# Reading substitutions in a nanobody designed against VPS25

The target is VPS25 from Chlamydomonadales, a subunit of the ESCRT-II membrane-sorting complex. The site in question spans strands, a short helical stretch and neighboring loops.

Target sequence: MDKGKTKCLVYWKRVDEWAAVVTEFVRTYGLSDSVMTVDELSSGDDVRGTDLYGLHAEVLTRALKLLEAQGKVRTFKGATPEELGVKFI

Starting nanobody: DVQLVESGGGSVQAGGSLRLSCAASGKTLSTYTVGWFRQAPGKEREGVAAGLTSRGLTYYADSVKGRFTVSLDNAENTVYLQMNSLKPEDTALYYCAAYPYSRGGGWREENFAYWGQGTQVTVSS

Predicted complex (target, then binder):
């Protein structure tokens, strides 16, 4: 029961839980005041072996927007609307 | 592997404008992360702007956002920092820096492998 429930939570998370995964990643890798692209945050070398690796950009973006509403990050766009960067505060 | 040379520094009155240039040789900057950094006397060096200029994906420090703009001239292999509405607190030695864009690690000062010599900007009241 608990082990099965834990496995489901690892693979299926709410947006606020994904926001917490991002926050912990930032703390673990010392990325305060750093800037990353959404591509780096889902596909970069530092995220290999984490739950963020391979996360759909739509889910990651929703998590980042939640953090931005909380004042924990700022997002910014590139030349196209699909290109998104994030500053961690 | 790439050499960077800044130019365009000088003295200007508060409210004025300057454009800094960062000319690159050896490799094209279109696939590099390019950053502008500055160091005022007695202070730690700080990031001013950084990004993938070829994609328009540039982050600006709060102190310069809306006043400074980064652009790339591919034909001249040169990145520019347009500085408008300059303030005395913008006085510093300005550096351009670059490293080949790679996914991961973030746009942190320690990731920038190539640095120019710096160009002085002085803004008087």
């Amino acid at each position: 029961m608990d082990k099965g429930k834990t496995k489901c939570l690892v693979y299926w998370k709410r947006v606020d839980e994904w926001a917490a995964v991002v926050t912990e990643f930032v703390r673990t890798y010392g990325l305060s005041d750093s800037v990353m692209t959404v591509d780096e945050l889902s596909s970069g070398d530092d995220v290999r072996g984490t739950d963020l690796y391979g996360l759909h950009a739509e889910v990651l973006t929703r998590a980042l927007k939640l953090l931005e509403a909380q004042g924990k990050v700022r997002t910014f766009k590139g030349a196209t609307p699909e290109e998104l960067g994030v500053k961690f505060i | 592997d790439v050499q960077l040379v800044e130019s365009g520094g000088g003295s200007v009155q508060a409210g004025g404008s300057l454009r800094l240039s960062c000319a690159a040789s050896g490799k094209t900057l279109s696939t590099y992360t390019v950053g502008w950094f500055r160091q005022a006397p007695g202070k730690e060096r700080e990031g001013v702007a950084a990004g993938l200029t070829s994609r328009g994906l540039t982050y600006y420090a709060d102190s310069v956002k809306g006043r400074f703009t980064v652009s790339l001239d591919n034909a001249e292999n040169t990145v520019y920092l347009q500085m408008n509405s300059l303030k005395p607190e913008d006085t510093a030695l300005y550096y351009c820096a670059a490293y080949p864009y790679s996914r991961g690690g973030g746009w942190r000062e320690e990731n920038f492998a190539y640095w120019g010599q710096g160009t002085q900007v002085t803004v008087s009241s």

All structures and outcomes here are computed, not measured. Residues are numbered sequentially along each chain, not by an antibody scheme. Each candidate carries substitutions in the nanobody and is compared with the parent, the best design so far. The first parent has no reliably modelled position on the target.

## 1. T58V and S102R

What follows from a valine in CDR2 and an arginine in CDR3?

Prediction: The candidate ranks higher and becomes the parent. It now docks, with V58 grazing target F76 and R102 grazing target E40. Arginine plausibly suits that acidic neighborhood, but neither substitution can be credited alone.

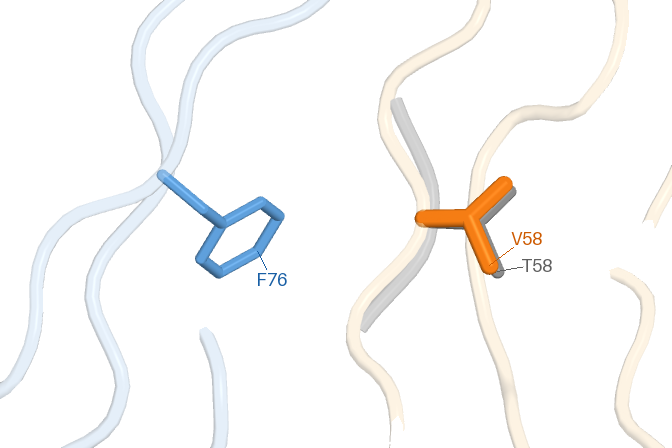
T58V beside target F76, with the old side chain gray, the new one orange and target residues blue. These views use one predicted model apiece and draw its polar contacts as dashes; some don't hold up in repeat predictions, and the text doesn't count them.

## 2. G56A

What does adding a methyl group in CDR2 do?

Prediction: It is predicted to improve binding and is kept. Glycine only brushes target K77, G78 and A79, whereas alanine rests against A79. This small nonpolar contact may steady the loop.

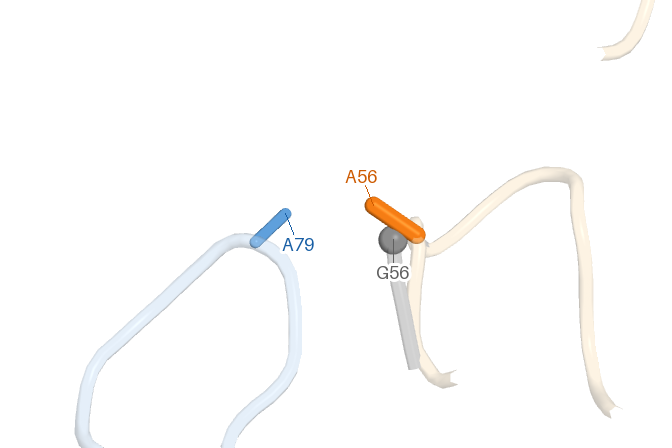
G56A beside target A79.

## 3. L57I and Y59F

How do two conservative CDR2 substitutions fare together?

Prediction: The candidate ranks far lower and is dropped. In the parent, L57 lies against target T37, F76, K77, G78 and L84, while Y59 contacts V35, F76 and K87 and hydrogen-bonds to R74. The candidate has no dependable pose, so the altered branching and missing hydroxyl are both suspects.

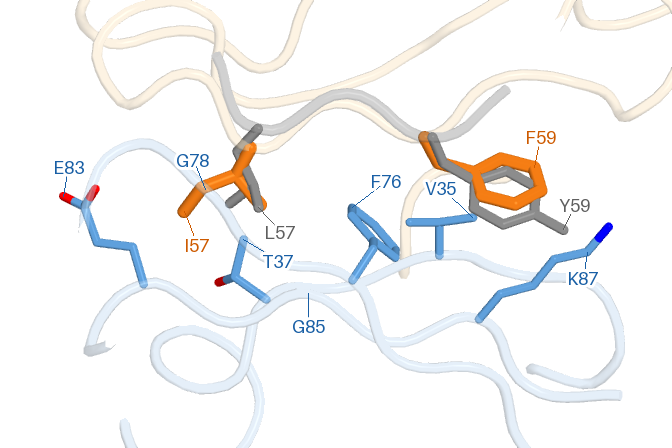
L57I and Y59F among target residues including V35, T37, F76 and K87.

## 4. R108S

What happens when this CDR3 arginine shrinks to serine?

Prediction: Binding is predicted to weaken sharply, and the parent stays. R108 hydrogen-bonds to the backbone of target G30. Serine is probably too short to reach it, and the model no longer places the binder convincingly.

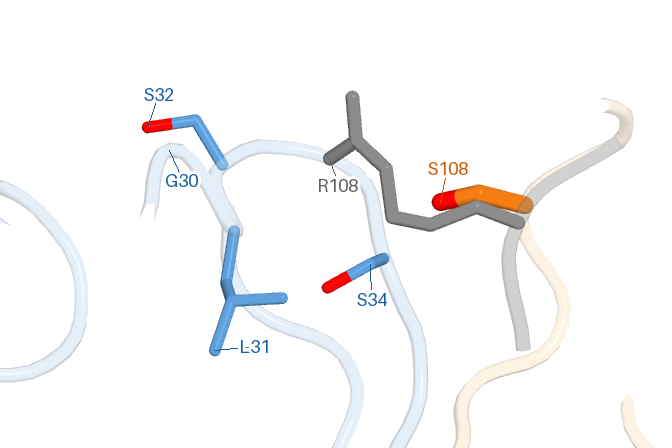
R108S, laid onto the parent's pose, near target G30, L31, S32 and S34.

## 5. Y59F

How does this CDR2 substitution fare alone?

Prediction: It is predicted to impair binding and is set aside. The ring keeps its contacts with target V35, F76 and K87 but cannot hydrogen-bond to R74. Binder R103 also loses its bond to the target S43 backbone, so the cost may not be purely local. The milder decline suggests that L57I added to the damage in candidate 3.

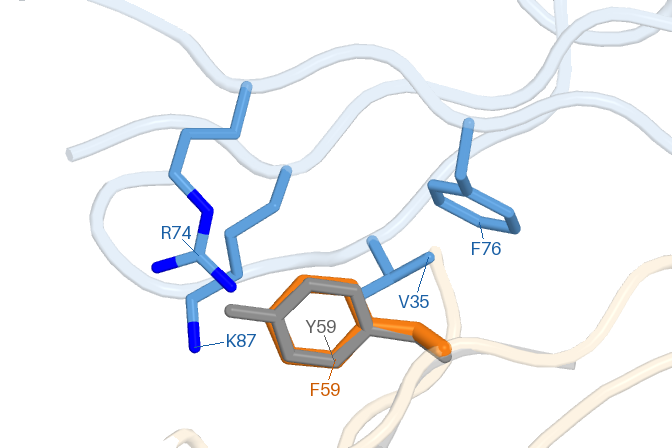
Y59F beside target V35, R74, F76 and K87.

## 6. Y99K

What comes of trading a CDR3 aromatic ring for a positive charge?

Prediction: The candidate is expected to be a stronger binder and becomes the parent. Y99 has no stable target contact, and K99 merely skims target E40, but the neighbors rearrange. Binder Y101 now leans on target T37 and hydrogen-bonds to D39. R102 takes over the D39 salt bridge from R103, which also lets go of target S43. The benefit therefore seems largely indirect.

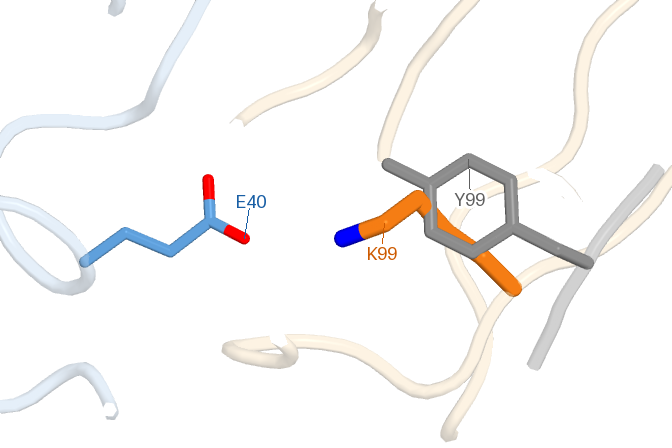
Y99K beside target E40.

## 7. A56S and R102T

What do small hydroxyl-bearing residues do in CDR2 and CDR3?

Prediction: This candidate is predicted to bind much more weakly and is discarded. R102 forms a salt bridge with target D39 and engages E40, S43, G44 and D45, whereas threonine only grazes E40. S56 loosens the contact with target A79, and binder G105 and W107 lose contacts with target S34 and M36, respectively. Losing arginine looks costlier, though the pairing prevents a firm verdict.

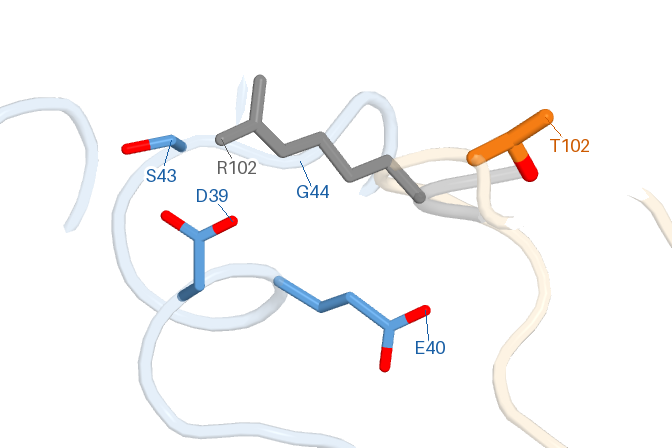
R102T among target D39, E40, S43 and G44.

## 8. T33V and R108K

What if CDR1 loses a hydroxyl while CDR3 swaps one basic residue for another?

Prediction: The pair is predicted to strengthen binding, and both are carried forward. V33 gives up threonine's faint contact with target E40. K108 preserves arginine's contacts with target S34 and the G30 backbone, adding a hydrogen bond to the S32 backbone. Binder R102 gains contacts with target S43, and R103 with D45, while G105 loses its bond to S34 and W107 leaves M36 and F76. Lysine may fit this loop well, but its share of the gain is unresolved.

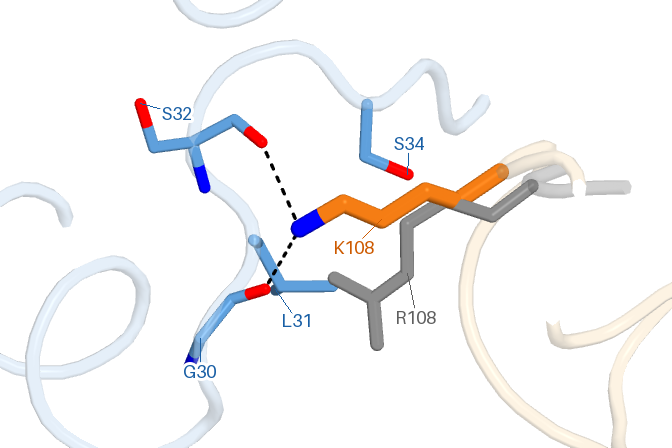
R108K near target G30, L31, S32 and S34.

## 9. Y101F and G106D

How does CDR3 respond to losing a hydroxyl and gaining an acid?

Prediction: The candidate ranks much lower, leaving the parent in place. F101 still lies against target T37 and E40 but lacks tyrosine's hydrogen bonds to T37 and D39. D106 presses on target L31, S34 and M36, which glycine only brushes, and hydrogen-bonds to S34. Meanwhile, binder R102 loses contacts with target E40 and the S43 backbone. Either substitution could be unsettling the loop, despite the new contacts.

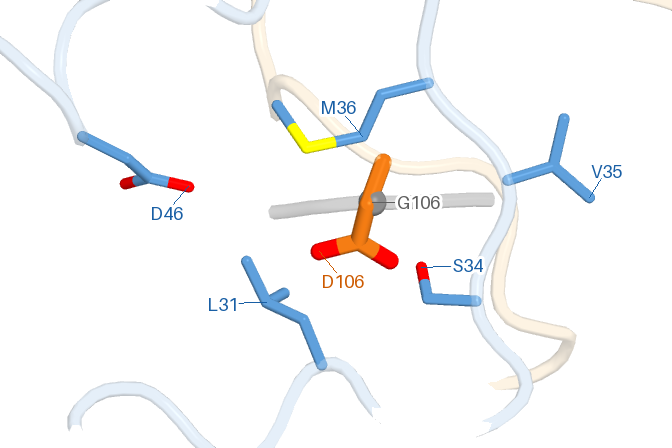
G106D among target L31, S34, V35, M36 and D46.

## 10. L57P

What does proline do at this CDR2 position?

Prediction: It is expected to give a weaker binder and is not kept. Proline retains target F76 and G78 and meets E83, but loses T37 and K77. Binder Y101 gains contact with target D39, while R55 loses its backbone hydrogen bond to A79. Proline's shorter reach and rigid backbone may both contribute.

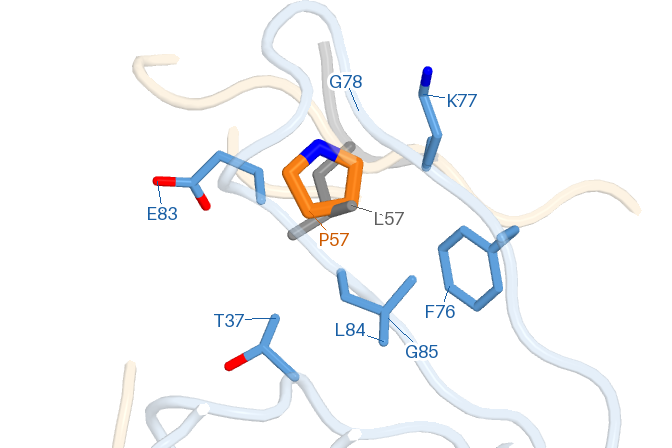
L57P near target T37, F76, K77, G78 and E83.

## 11. R102N

What changes with a neutral amide here in CDR3?

Prediction: The candidate is predicted to bind more weakly, so arginine stays. Asparagine holds on to target E40 but loses the D39 salt bridge and the contacts with S43, G44 and D45. Binder R103 also leaves target D45, and K108 loses its bond to S32. This lone substitution suggests that arginine's length and charge suit the acidic patch.

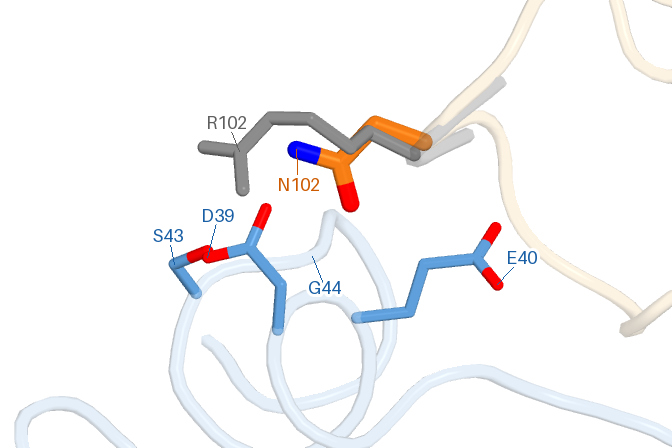
R102N among target D39, E40, S43 and G44.

## 12. Y59R and G105Q

How do long polar side chains fare in CDR2 and CDR3?

Prediction: They are predicted to impair binding severely and are dropped. No reliable pose remains. Arginine would replace a ring beside the target's positive R74 and K87, while glutamine might crowd the spot where G105's backbone hydrogen-bonds to target D46. Either could be responsible.

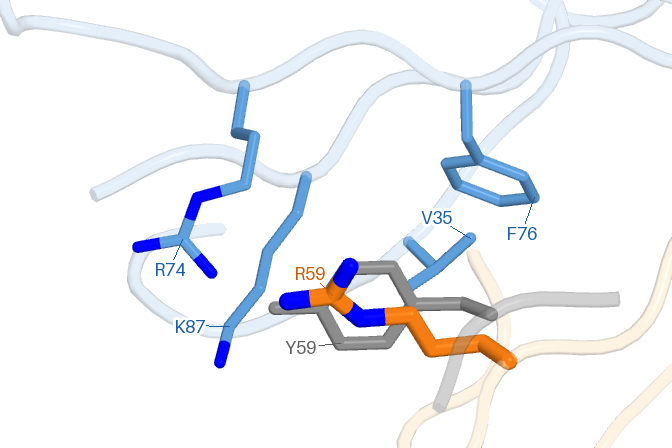
Y59R beside target V35, R74, F76 and K87.

## 13. A56L

What does a larger nonpolar residue do here in CDR2?

Prediction: The candidate ranks about level, and the parent stays. Leucine rests on target A79 just as alanine does, so the extra bulk apparently finds nothing more to grip.

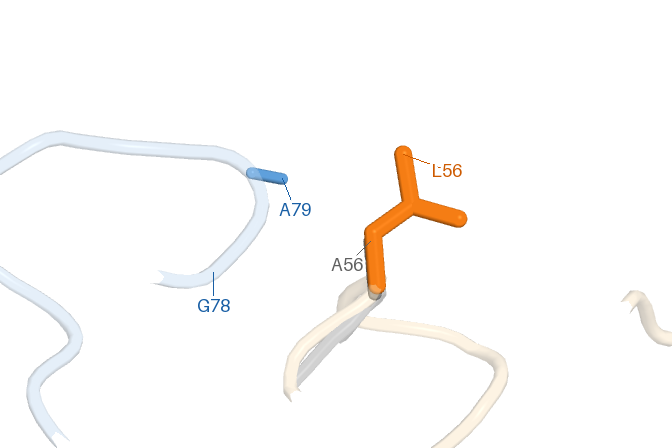
A56L beside target G78 and A79.

## 14. R55L and L57K

What if the positive charge and the leucine in CDR2 trade places?

Prediction: This is expected to be a far weaker binder and is discarded. L55 still touches target E83 but loses arginine's salt bridge to it and the backbone bond to A79. K57 keeps target F76 and K77 and hydrogen-bonds to the K77 backbone, but loses T37 and G78. Binder W107 gains contact with target E40, and binder K65 nears the like-charged target R74. Both substitutions plausibly mismatch their surroundings.

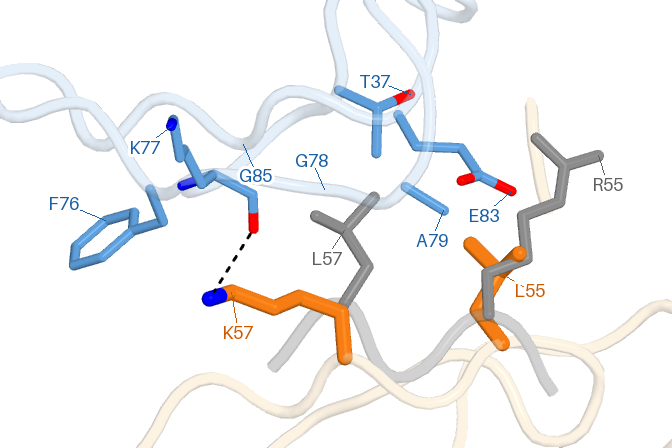
R55L and L57K near target T37, F76, K77, A79 and E83.

## 15. A56Q and Y59W

How does CDR2 take an amide and a larger ring?

Prediction: Predicted binding is essentially unchanged, so neither is adopted. Q56 still rests on target A79. W59 keeps the contacts with target V35, F76 and K87 without the hydrogen bond to R74. That bond thus appears dispensable here, and the contacts do not explain why Y59F fares worse.

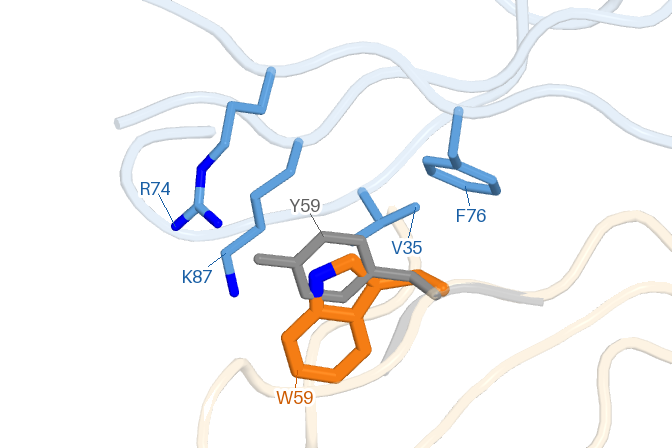
Y59W beside target V35, R74, F76 and K87.

## 16. Y59D and R103Y

What results from an acid in CDR2 and a tyrosine in CDR3?

Prediction: The candidate ranks about the same, and the parent stands. D59 contacts target V35 and F76 and forms salt bridges with R74 and K87, perhaps compensating for the lost ring. Y103 lies against target D45 as arginine does. Binder K65 again approaches target R74, which could offset some benefit.

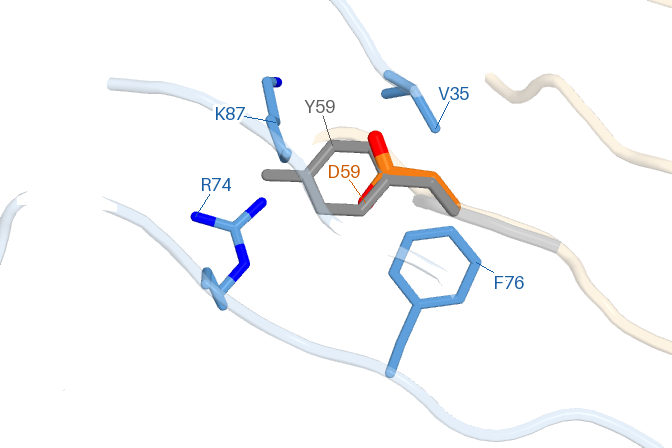
Y59D beside target V35, R74, F76 and K87.

## What the predictions favor

The best design is candidate 8, carrying T33V, G56A, T58V, Y99K, S102R and R108K. It ranks far above the start, with a confidently modelled interface.

Final sequence: DVQLVESGGGSVQAGGSLRLSCAASGKTLSTYVVGWFRQAPGKEREGVAAGLTSRALVYYADSVKGRFTVSLDNAENTVYLQMNSLKPEDTALYYCAAKPYRRGGGWKEENFAYWGQGTQVTVSS

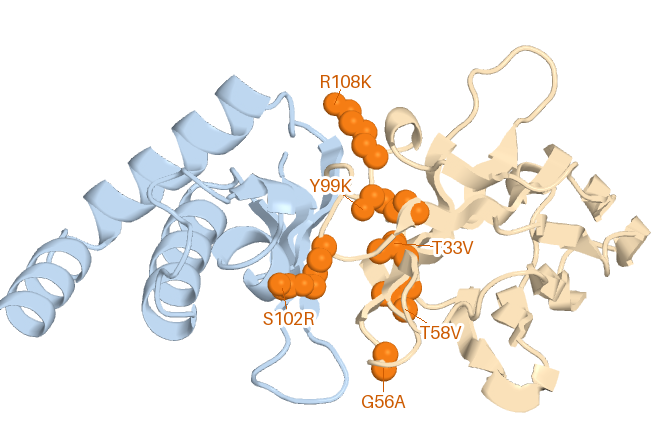
The final complex, with the target pale blue, the binder pale orange and side chains that differ from the start as orange spheres.

In CDR3, the predictions favor arginine at 102 against the target's acidic D39 and E40, with Y101 hydrogen-bonding to target T37 and D39. Lysine at 99 seems to help indirectly. Position 108 appears to need a long, basic side chain reaching the target backbone at G30. Binder W107 also lines target V35 and T37, though it is never varied.

In CDR2, they favor leucine at 57 against target F76 and at least a methyl group at 56 against A79, with R55 pairing with E83. Tyrosine at 59 suits target V35, F76, R74 and K87, although tryptophan and aspartate hold level in paired substitutions. Framework D62 adds a salt bridge to target R74.

The predictions argue against shortening R102, serine at 108, proline at 57 and phenylalanine at 59. On less certain, paired evidence, they also discourage other replacements of L57, removing R55's charge or Y101's hydroxyl, placing a positive charge at 59, and enlarging G105 or G106.